Side-chain changes in a minibinder for a cytosolic protein

A phenylalanine lies at the heart of this helical site, with leucines to one side and aromatic and charged residues to the other. The target is a cytosolic protein, or possibly one domain of it, and its partner is a 91-residue minibinder. All structures and outcomes here are computed, not measured.

Target sequence: MALSTRNIKQQGNQIAELLPRIEIIQQLGNALLLADNAGADSTILHHQTKQAFSVIFEMTEQLYKDLDLIACKLINCDDDKELEVIRRHER

Starting binder sequence: SRRERSERLALGMFKVMKQVMQELSEGPTADDVRDKAAEVARKVYPDPDDVAVVKKHAEKATAPHRSEPSLSTKSLFDIFGALFLGVVNDD

The predicted pose of the binder on its target:
Amino acid sequence: MALSTRNIKQQGNQIAELLPRIEIIQQLGNALLLADNAGADSTILHHQTKQAFSVIFEMTEQLYKDLDLIACKLINCDDDKELEVIRRHER
Amino acid sequence: SRRERSERLALGMFKVMKQVMQELSEGPTADDVRDKAAEVARKVYPDPDDVAVVKKHAEKATAPHRSEPSLSTKSLFDIFGALFLGVVNDD
């Protein structure tokens, strides 16, 4: 694939659209650390910790997949079929 | 290729981390996380070489925390971060 200025700008815009997901993930982690430092009840923190880690890992997985797709397009990857196989494995 | 291996390992690691967090008991130790990660990796990765990579980095990621009687939320974040990065960047 030949990269054009338009294609590069389009991928840059896609990356910029992902930045709020990083901020949300960071704020979830910060909220858990603040609750831990404040001495919250350990039973309540344990339940919230499991839920928050689950959400964080799910969000980071989707972020990784979206960034990987962008990287593949920018690198002009000939492994589109292999990437498709990886995605099917995740389903 | 190295990129393909890293992508395969990363996608599996999101599944491993989610399931480890779901299956951990209250008040987990570093050894609990190491052992659970190895157990879950055998369920997630069909290739035993990939399981071995996870086991290696679970040992490395948990080692600094072995003196903690139970892991804090911060220590859990540190362990999962080190584990994920170690696995994805494995030589």

That phenylalanine, target F53, meets binder M21 from helix 1 and L76, F77 and F80 from helix 4. Each mutant is made from, and compared with, the working design, meaning the best binder so far, initially the starting sequence.

1. Where does L11→F + F80→I belong: predicted stronger binder, weaker binder, or no change? Result: Weaker binder, by far. In the working design, L11 rests against target Y64 and K65, and F80 against target F53 and F57. The mutant has no reliable modelled placement, and either added bulk at 11 or the lost ring at 80 could be responsible.

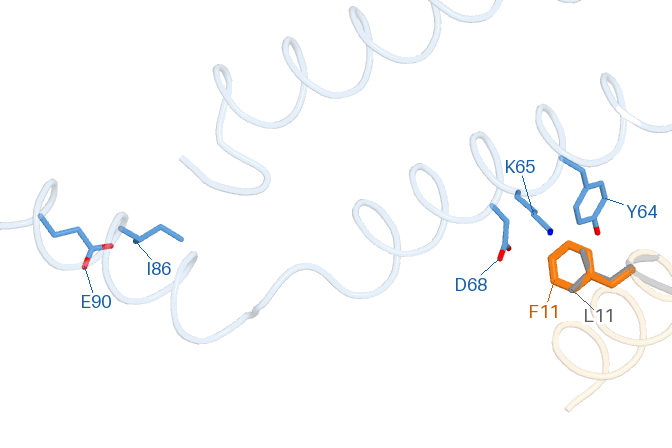
L11→F beside target Y64, K65 and D68, with the old side chain gray, the new one orange and target residues blue. Dashes in these pictures mark polar contacts in a single prediction; the text counts only contacts that most of the models share.

2. If I introduce F14→L, does predicted binding go down? Result: Yes, it drops steeply. F14 lies across target T60, E61 and Y64, and with leucine no convincing complex emerges. Leucine is still hydrophobic, which suggests that the ring's broad, flat shape matters.

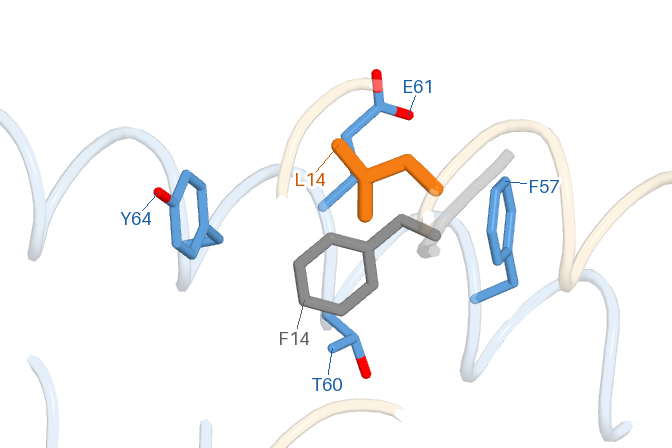
F14→L beside target T60, E61 and Y64.

3. Is L24→K + F77→I a help, a hindrance, or neither for predicted binding? Result: A major hindrance. Binder L24 makes a backbone hydrogen bond to target K50, while F77 nestles among target G29, L32, L33, F53 and I56. The mutant's position is uncertain. Lysine may repel K50, or isoleucine may fit the hydrophobic patch poorly.

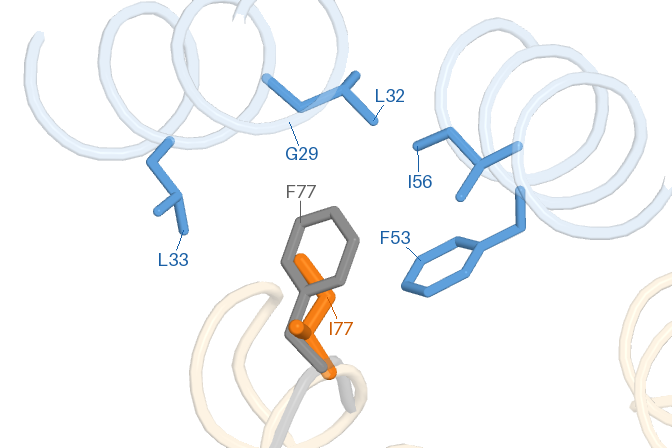
F77→I, overlaid on the working design, near target L32, L33 and F53.

4. If the binder carried K18→I + Q22→W, would its predicted binding get stronger? Result: No, it would weaken sharply instead. K18 lies against target F57 and forms a salt bridge with target E61, and Q22 has a backbone hydrogen bond to target K50. No dependable arrangement is found afterward. Isoleucine cannot keep the salt bridge and tryptophan may crowd its neighbors, but their effects are not separated.

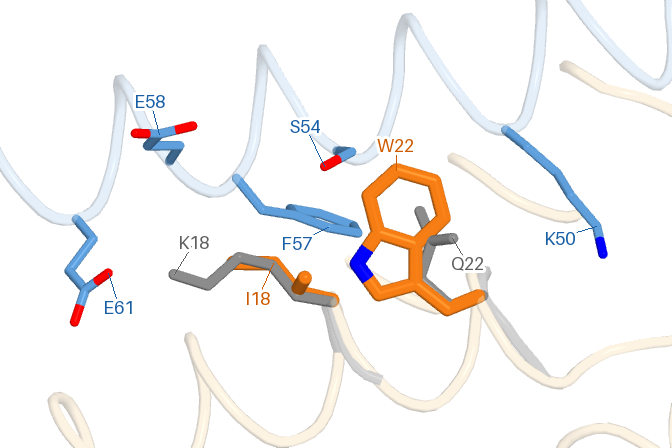
K18→I + Q22→W, overlaid on the working design, near target K50, F57 and E61.

5. How is F77→Y predicted to fare compared with the working design? Result: It fares far worse, with no trustworthy fit to the target. Tyrosine adds only a hydroxyl, but F77 sits among nonpolar target residues such as L32, F53 and I56. Burying a polar group there is probably costly.

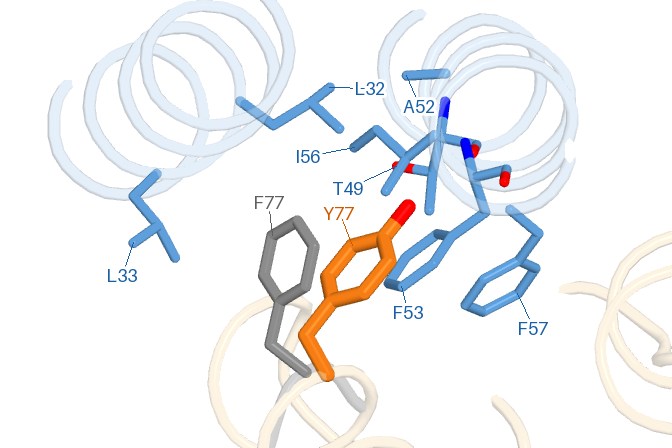
F77→Y, superimposed on the working design, near target L32, F53 and I56.

6. Would F77→L + F80→Y strengthen the binder's modelled grip? Result: No, it weakens the grip greatly. Both original rings touch target F53, with F80 also reaching target F57, and the mutant cannot be placed reliably. Less surface at 77 or a hydroxyl at 80 could disturb this cluster.

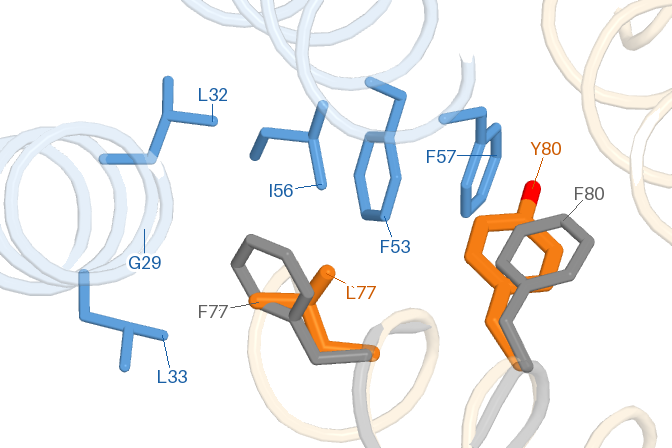
F77→L + F80→Y, overlaid on the working design, near target L33, F53 and F57.

7. Which bin suits F14→Y + M17→S: predicted stronger binder, weaker binder, or no change? Result: A much weaker binder. F14 contacts target T60, E61 and Y64, while M17 covers target F57. The mutant yields no clear complex. Serine may leave F57 exposed, though the tyrosine hydroxyl could also interfere.

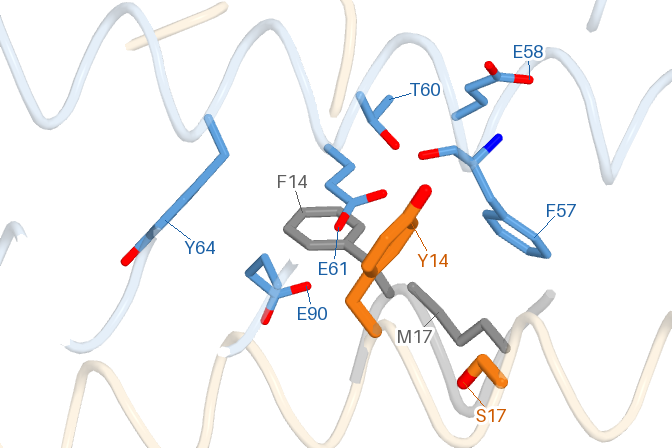
F14→Y + M17→S, overlaid on the working design, near target F57, E61 and Y64.

8. If I introduce L24→H, does modelled binding go down? Result: Yes, it drops a long way, and the binder's placement becomes doubtful. L24 meets target K50 through a backbone hydrogen bond, which histidine could in principle keep. The contacts therefore do not explain the loss.

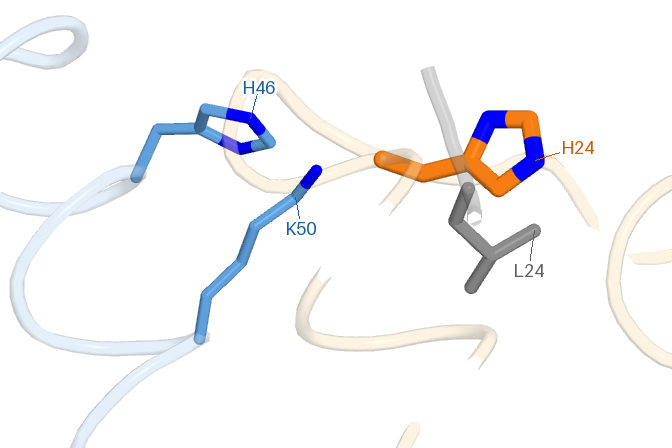
L24→H, superimposed on the working design, near target H46 and K50.

9. What is the predicted verdict on M17→R + E26→D: help, hindrance, or neither? Result: A severe hindrance. M17 leans on target F57 and E26 on target H46, but the mutant has no credible docked position. A charge replaces a nonpolar contact at 17 and the side chain at 26 shortens, so either might be at fault.

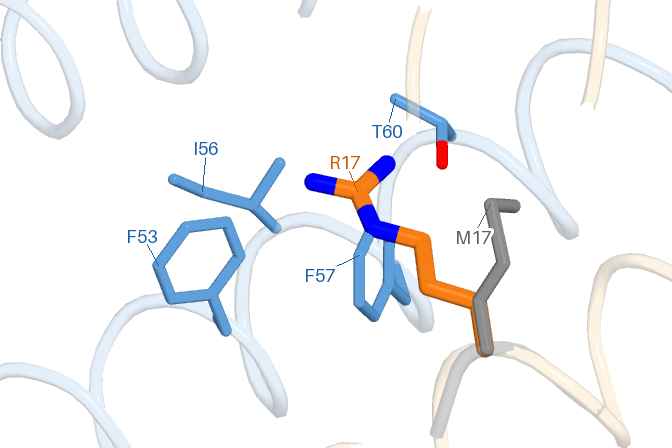
M17→R, overlaid on the working design, near target F53, F57 and T60.

10. If the binder carried M17→Y, would its computed binding get stronger? Result: No, it would weaken greatly, leaving the complex ill defined. An aromatic ring might seem a natural partner for target F57, but slender, flexible methionine probably fits against it in a way rigid tyrosine cannot.

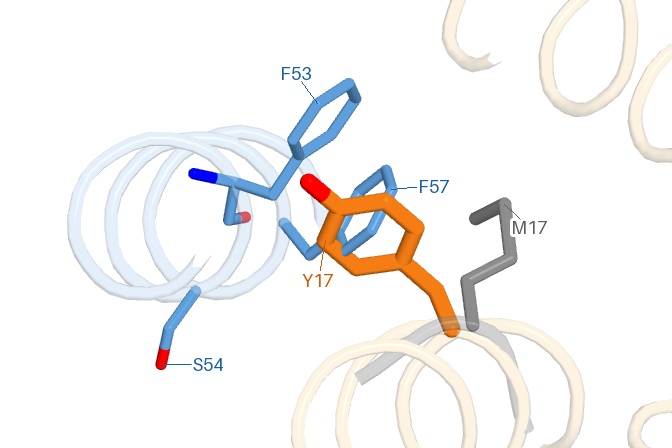
M17→Y, superimposed on the working design, near target F53, S54 and F57.

11. How does L11→I + M17→H fare in the predictions? Result: It fares much worse than the working design. L11 normally meets target Y64 and K65, and M17 target F57, whereas the mutant's contacts cannot be assigned with confidence. Isoleucine suits helices less well than leucine, and histidine is more polar than methionine. Either could matter.

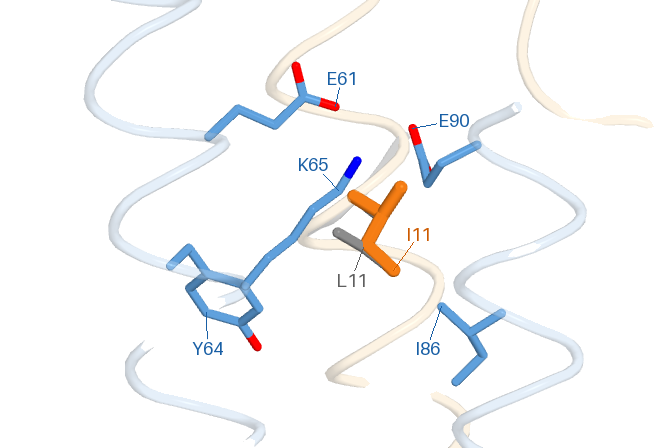
L11→I, overlaid on the working design, near target Y64 and K65.

12. Would F14→M strengthen the predicted grip on the target? Result: No, it weakens the grip drastically, and no reliable complex is modelled. Like leucine, methionine seems unable to replace the flat ring lying over target T60, E61 and Y64.

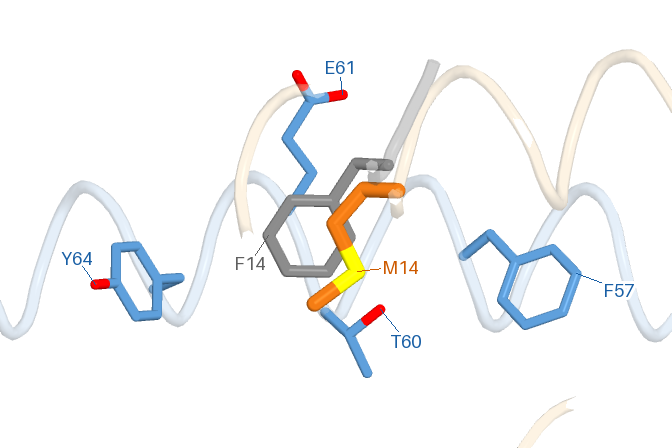
F14→M beside target F57, T60, E61 and Y64.

13. Does E7→R + S25→P sort as a predicted stronger binder, weaker binder, or no change? Result: Stronger binder. E7 holds a negative charge close to target D68, whereas arginine keeps the contact and forms a salt bridge. Binder position 25 only grazes target H46 as either serine or proline. Turning repulsion into attraction is the likelier explanation, although neither change is tested alone. Both pass into the working design.

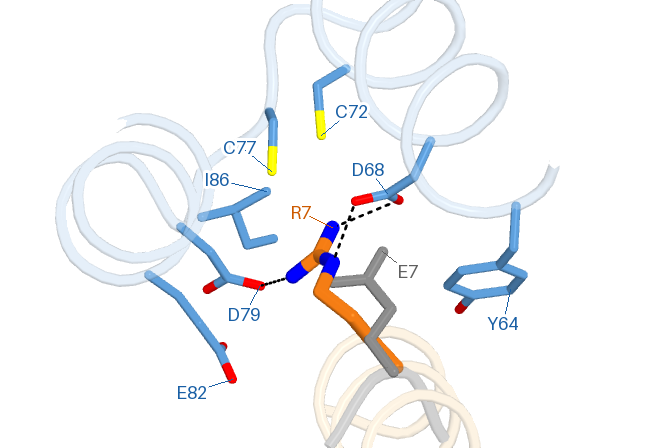
E7→R beside target Y64, D68 and C72.

14. If I introduce M21→D, does predicted binding go down? Result: Yes, it drops. M21 lies against target K50 and F53. Aspartate touches target F53 and F57 and makes a backbone hydrogen bond to K50, while binder T73 gains a hydrogen bond to target T49. These bonds apparently do not repay the cost of putting a charge against aromatic rings.

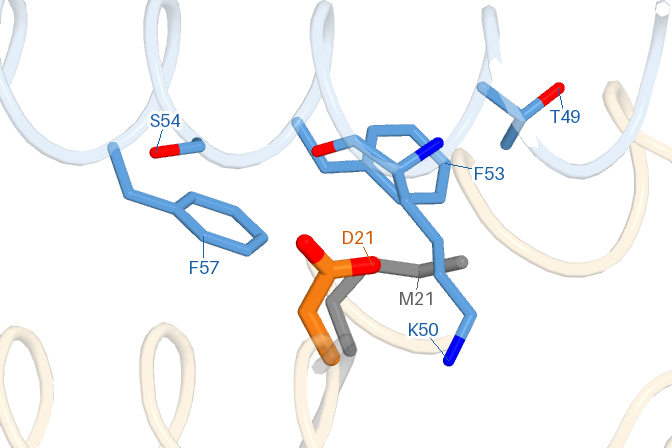
M21→D beside target K50, F53 and F57.

15. Is K74→F + F80→W expected to be a help, a hindrance, or neither? Result: Neither, really. Position 74 only brushes target L33 before and after, and tryptophan keeps the contacts of F80 with target F53 and F57. Binder M21 loses touch with target K50. The larger ring seems tolerated in this pairing, but neither change is kept.

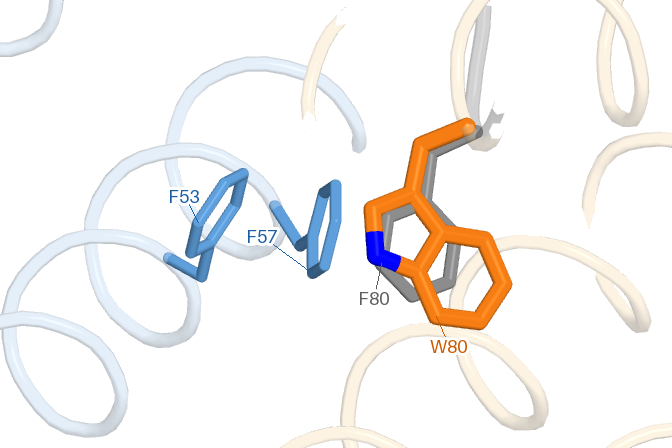
F80→W beside target F53 and F57.

16. If the binder carried S6→R, would its modelled binding get stronger? Result: No, it would stay about the same. Both side chains merely skim target Y64, suggesting a peripheral position. A contact between binder K18 and target E58 disappears with little apparent cost, and S6 stays.

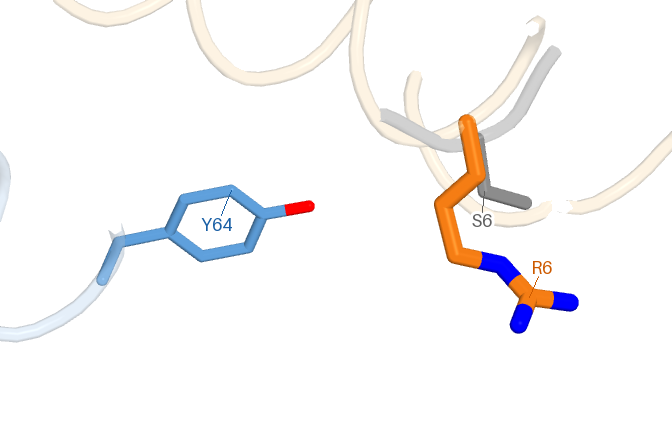
S6→R beside target Y64.

17. How is M21→K expected to fare against the target? Result: It fares far worse than the working design, with no convincing placement. Lysine would bring a positive charge to where methionine meets target K50 and F53. Since aspartate also loses ground, this position appears to favor an uncharged, hydrophobic side chain.

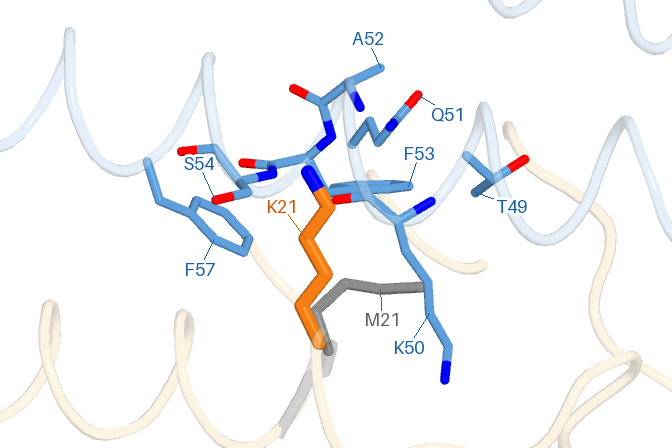
M21→K, overlaid on the working design, near target K50 and F53.

18. Would F77→M strengthen the computed grip? Result: No, it stays roughly where it was. Methionine still reaches target G29, L32, L33 and F53 but not I56, and binder K18 loses contact with target E58. A flexible nonpolar chain can apparently stand in for the ring, although the earlier changes at 77 were made in a different, perhaps less forgiving, working design. F77 is retained.

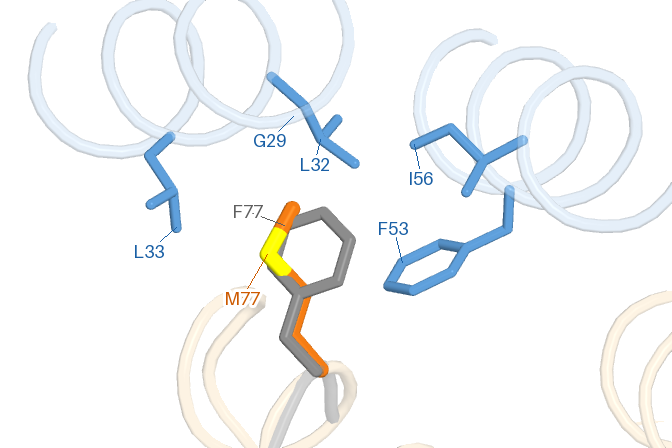
F77→M among target G29, L32, L33, F53 and I56.

19. Where does T73→V belong: predicted stronger binder, weaker binder, or no change? Result: Stronger binder, by far. T73 touches target L32, L33 and D36. Valine keeps these contacts, reaches target L45 and adds a backbone hydrogen bond to D36, while binder F77 loses contact with L32. Exchanging a hydroxyl for a methyl probably suits this leucine-rich patch with little change in size. V73 joins the working design.

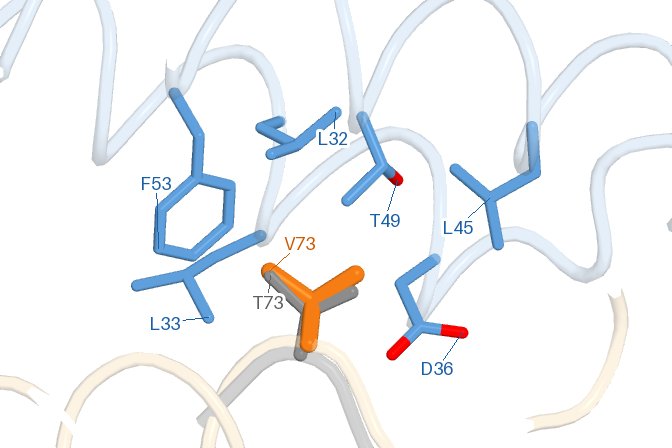
T73→V beside target L32, L33, D36 and L45.

The best design overall carries E7→R + S25→P + T73→V. It ranks far above the start in predicted binding, and its interface is modelled with confidence.

Final binder sequence: SRRERSRRLALGMFKVMKQVMQELPEGPTADDVRDKAAEVARKVYPDPDDVAVVKKHAEKATAPHRSEPSLSVKSLFDIFGALFLGVVNDD

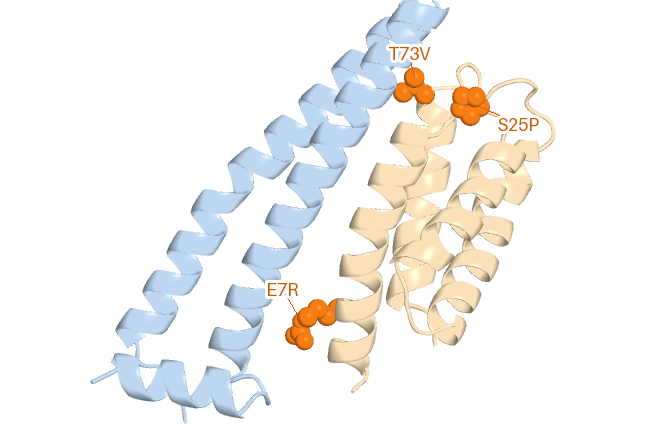
The whole final complex, with the target pale blue, the binder pale orange and the changed side chains R7, P25 and V73 as orange spheres.

What does this target want from a binder? The predictions favor a hydrophobic center with well-matched shapes. On helix 1, that means phenylalanine at 14 against target T60, E61 and Y64, and methionines at 17 and 21 against target F57 and F53. On helix 4, they favor valine at 73 among the target's leucines, phenylalanine or methionine at 77, and a large aromatic side chain at 80. Binder A10, L11 and L76 complete this surface, though none is tested alone.

Around that center, the favored design pairs opposite charges: binder R3 and R7 with target D68, and binder K18 with target E58 and E61. Binder Q22 and L24 form backbone hydrogen bonds with target K50, and binder E26 hydrogen bonds to target S42 and T43. Larger side chains at the marginal positions 6 and 74 bring no evident gain. The predictions argue against leucine or methionine at 14, tyrosine at 17 or 77, histidine at 24, either charge at 21 and, probably, an acidic residue facing target D68.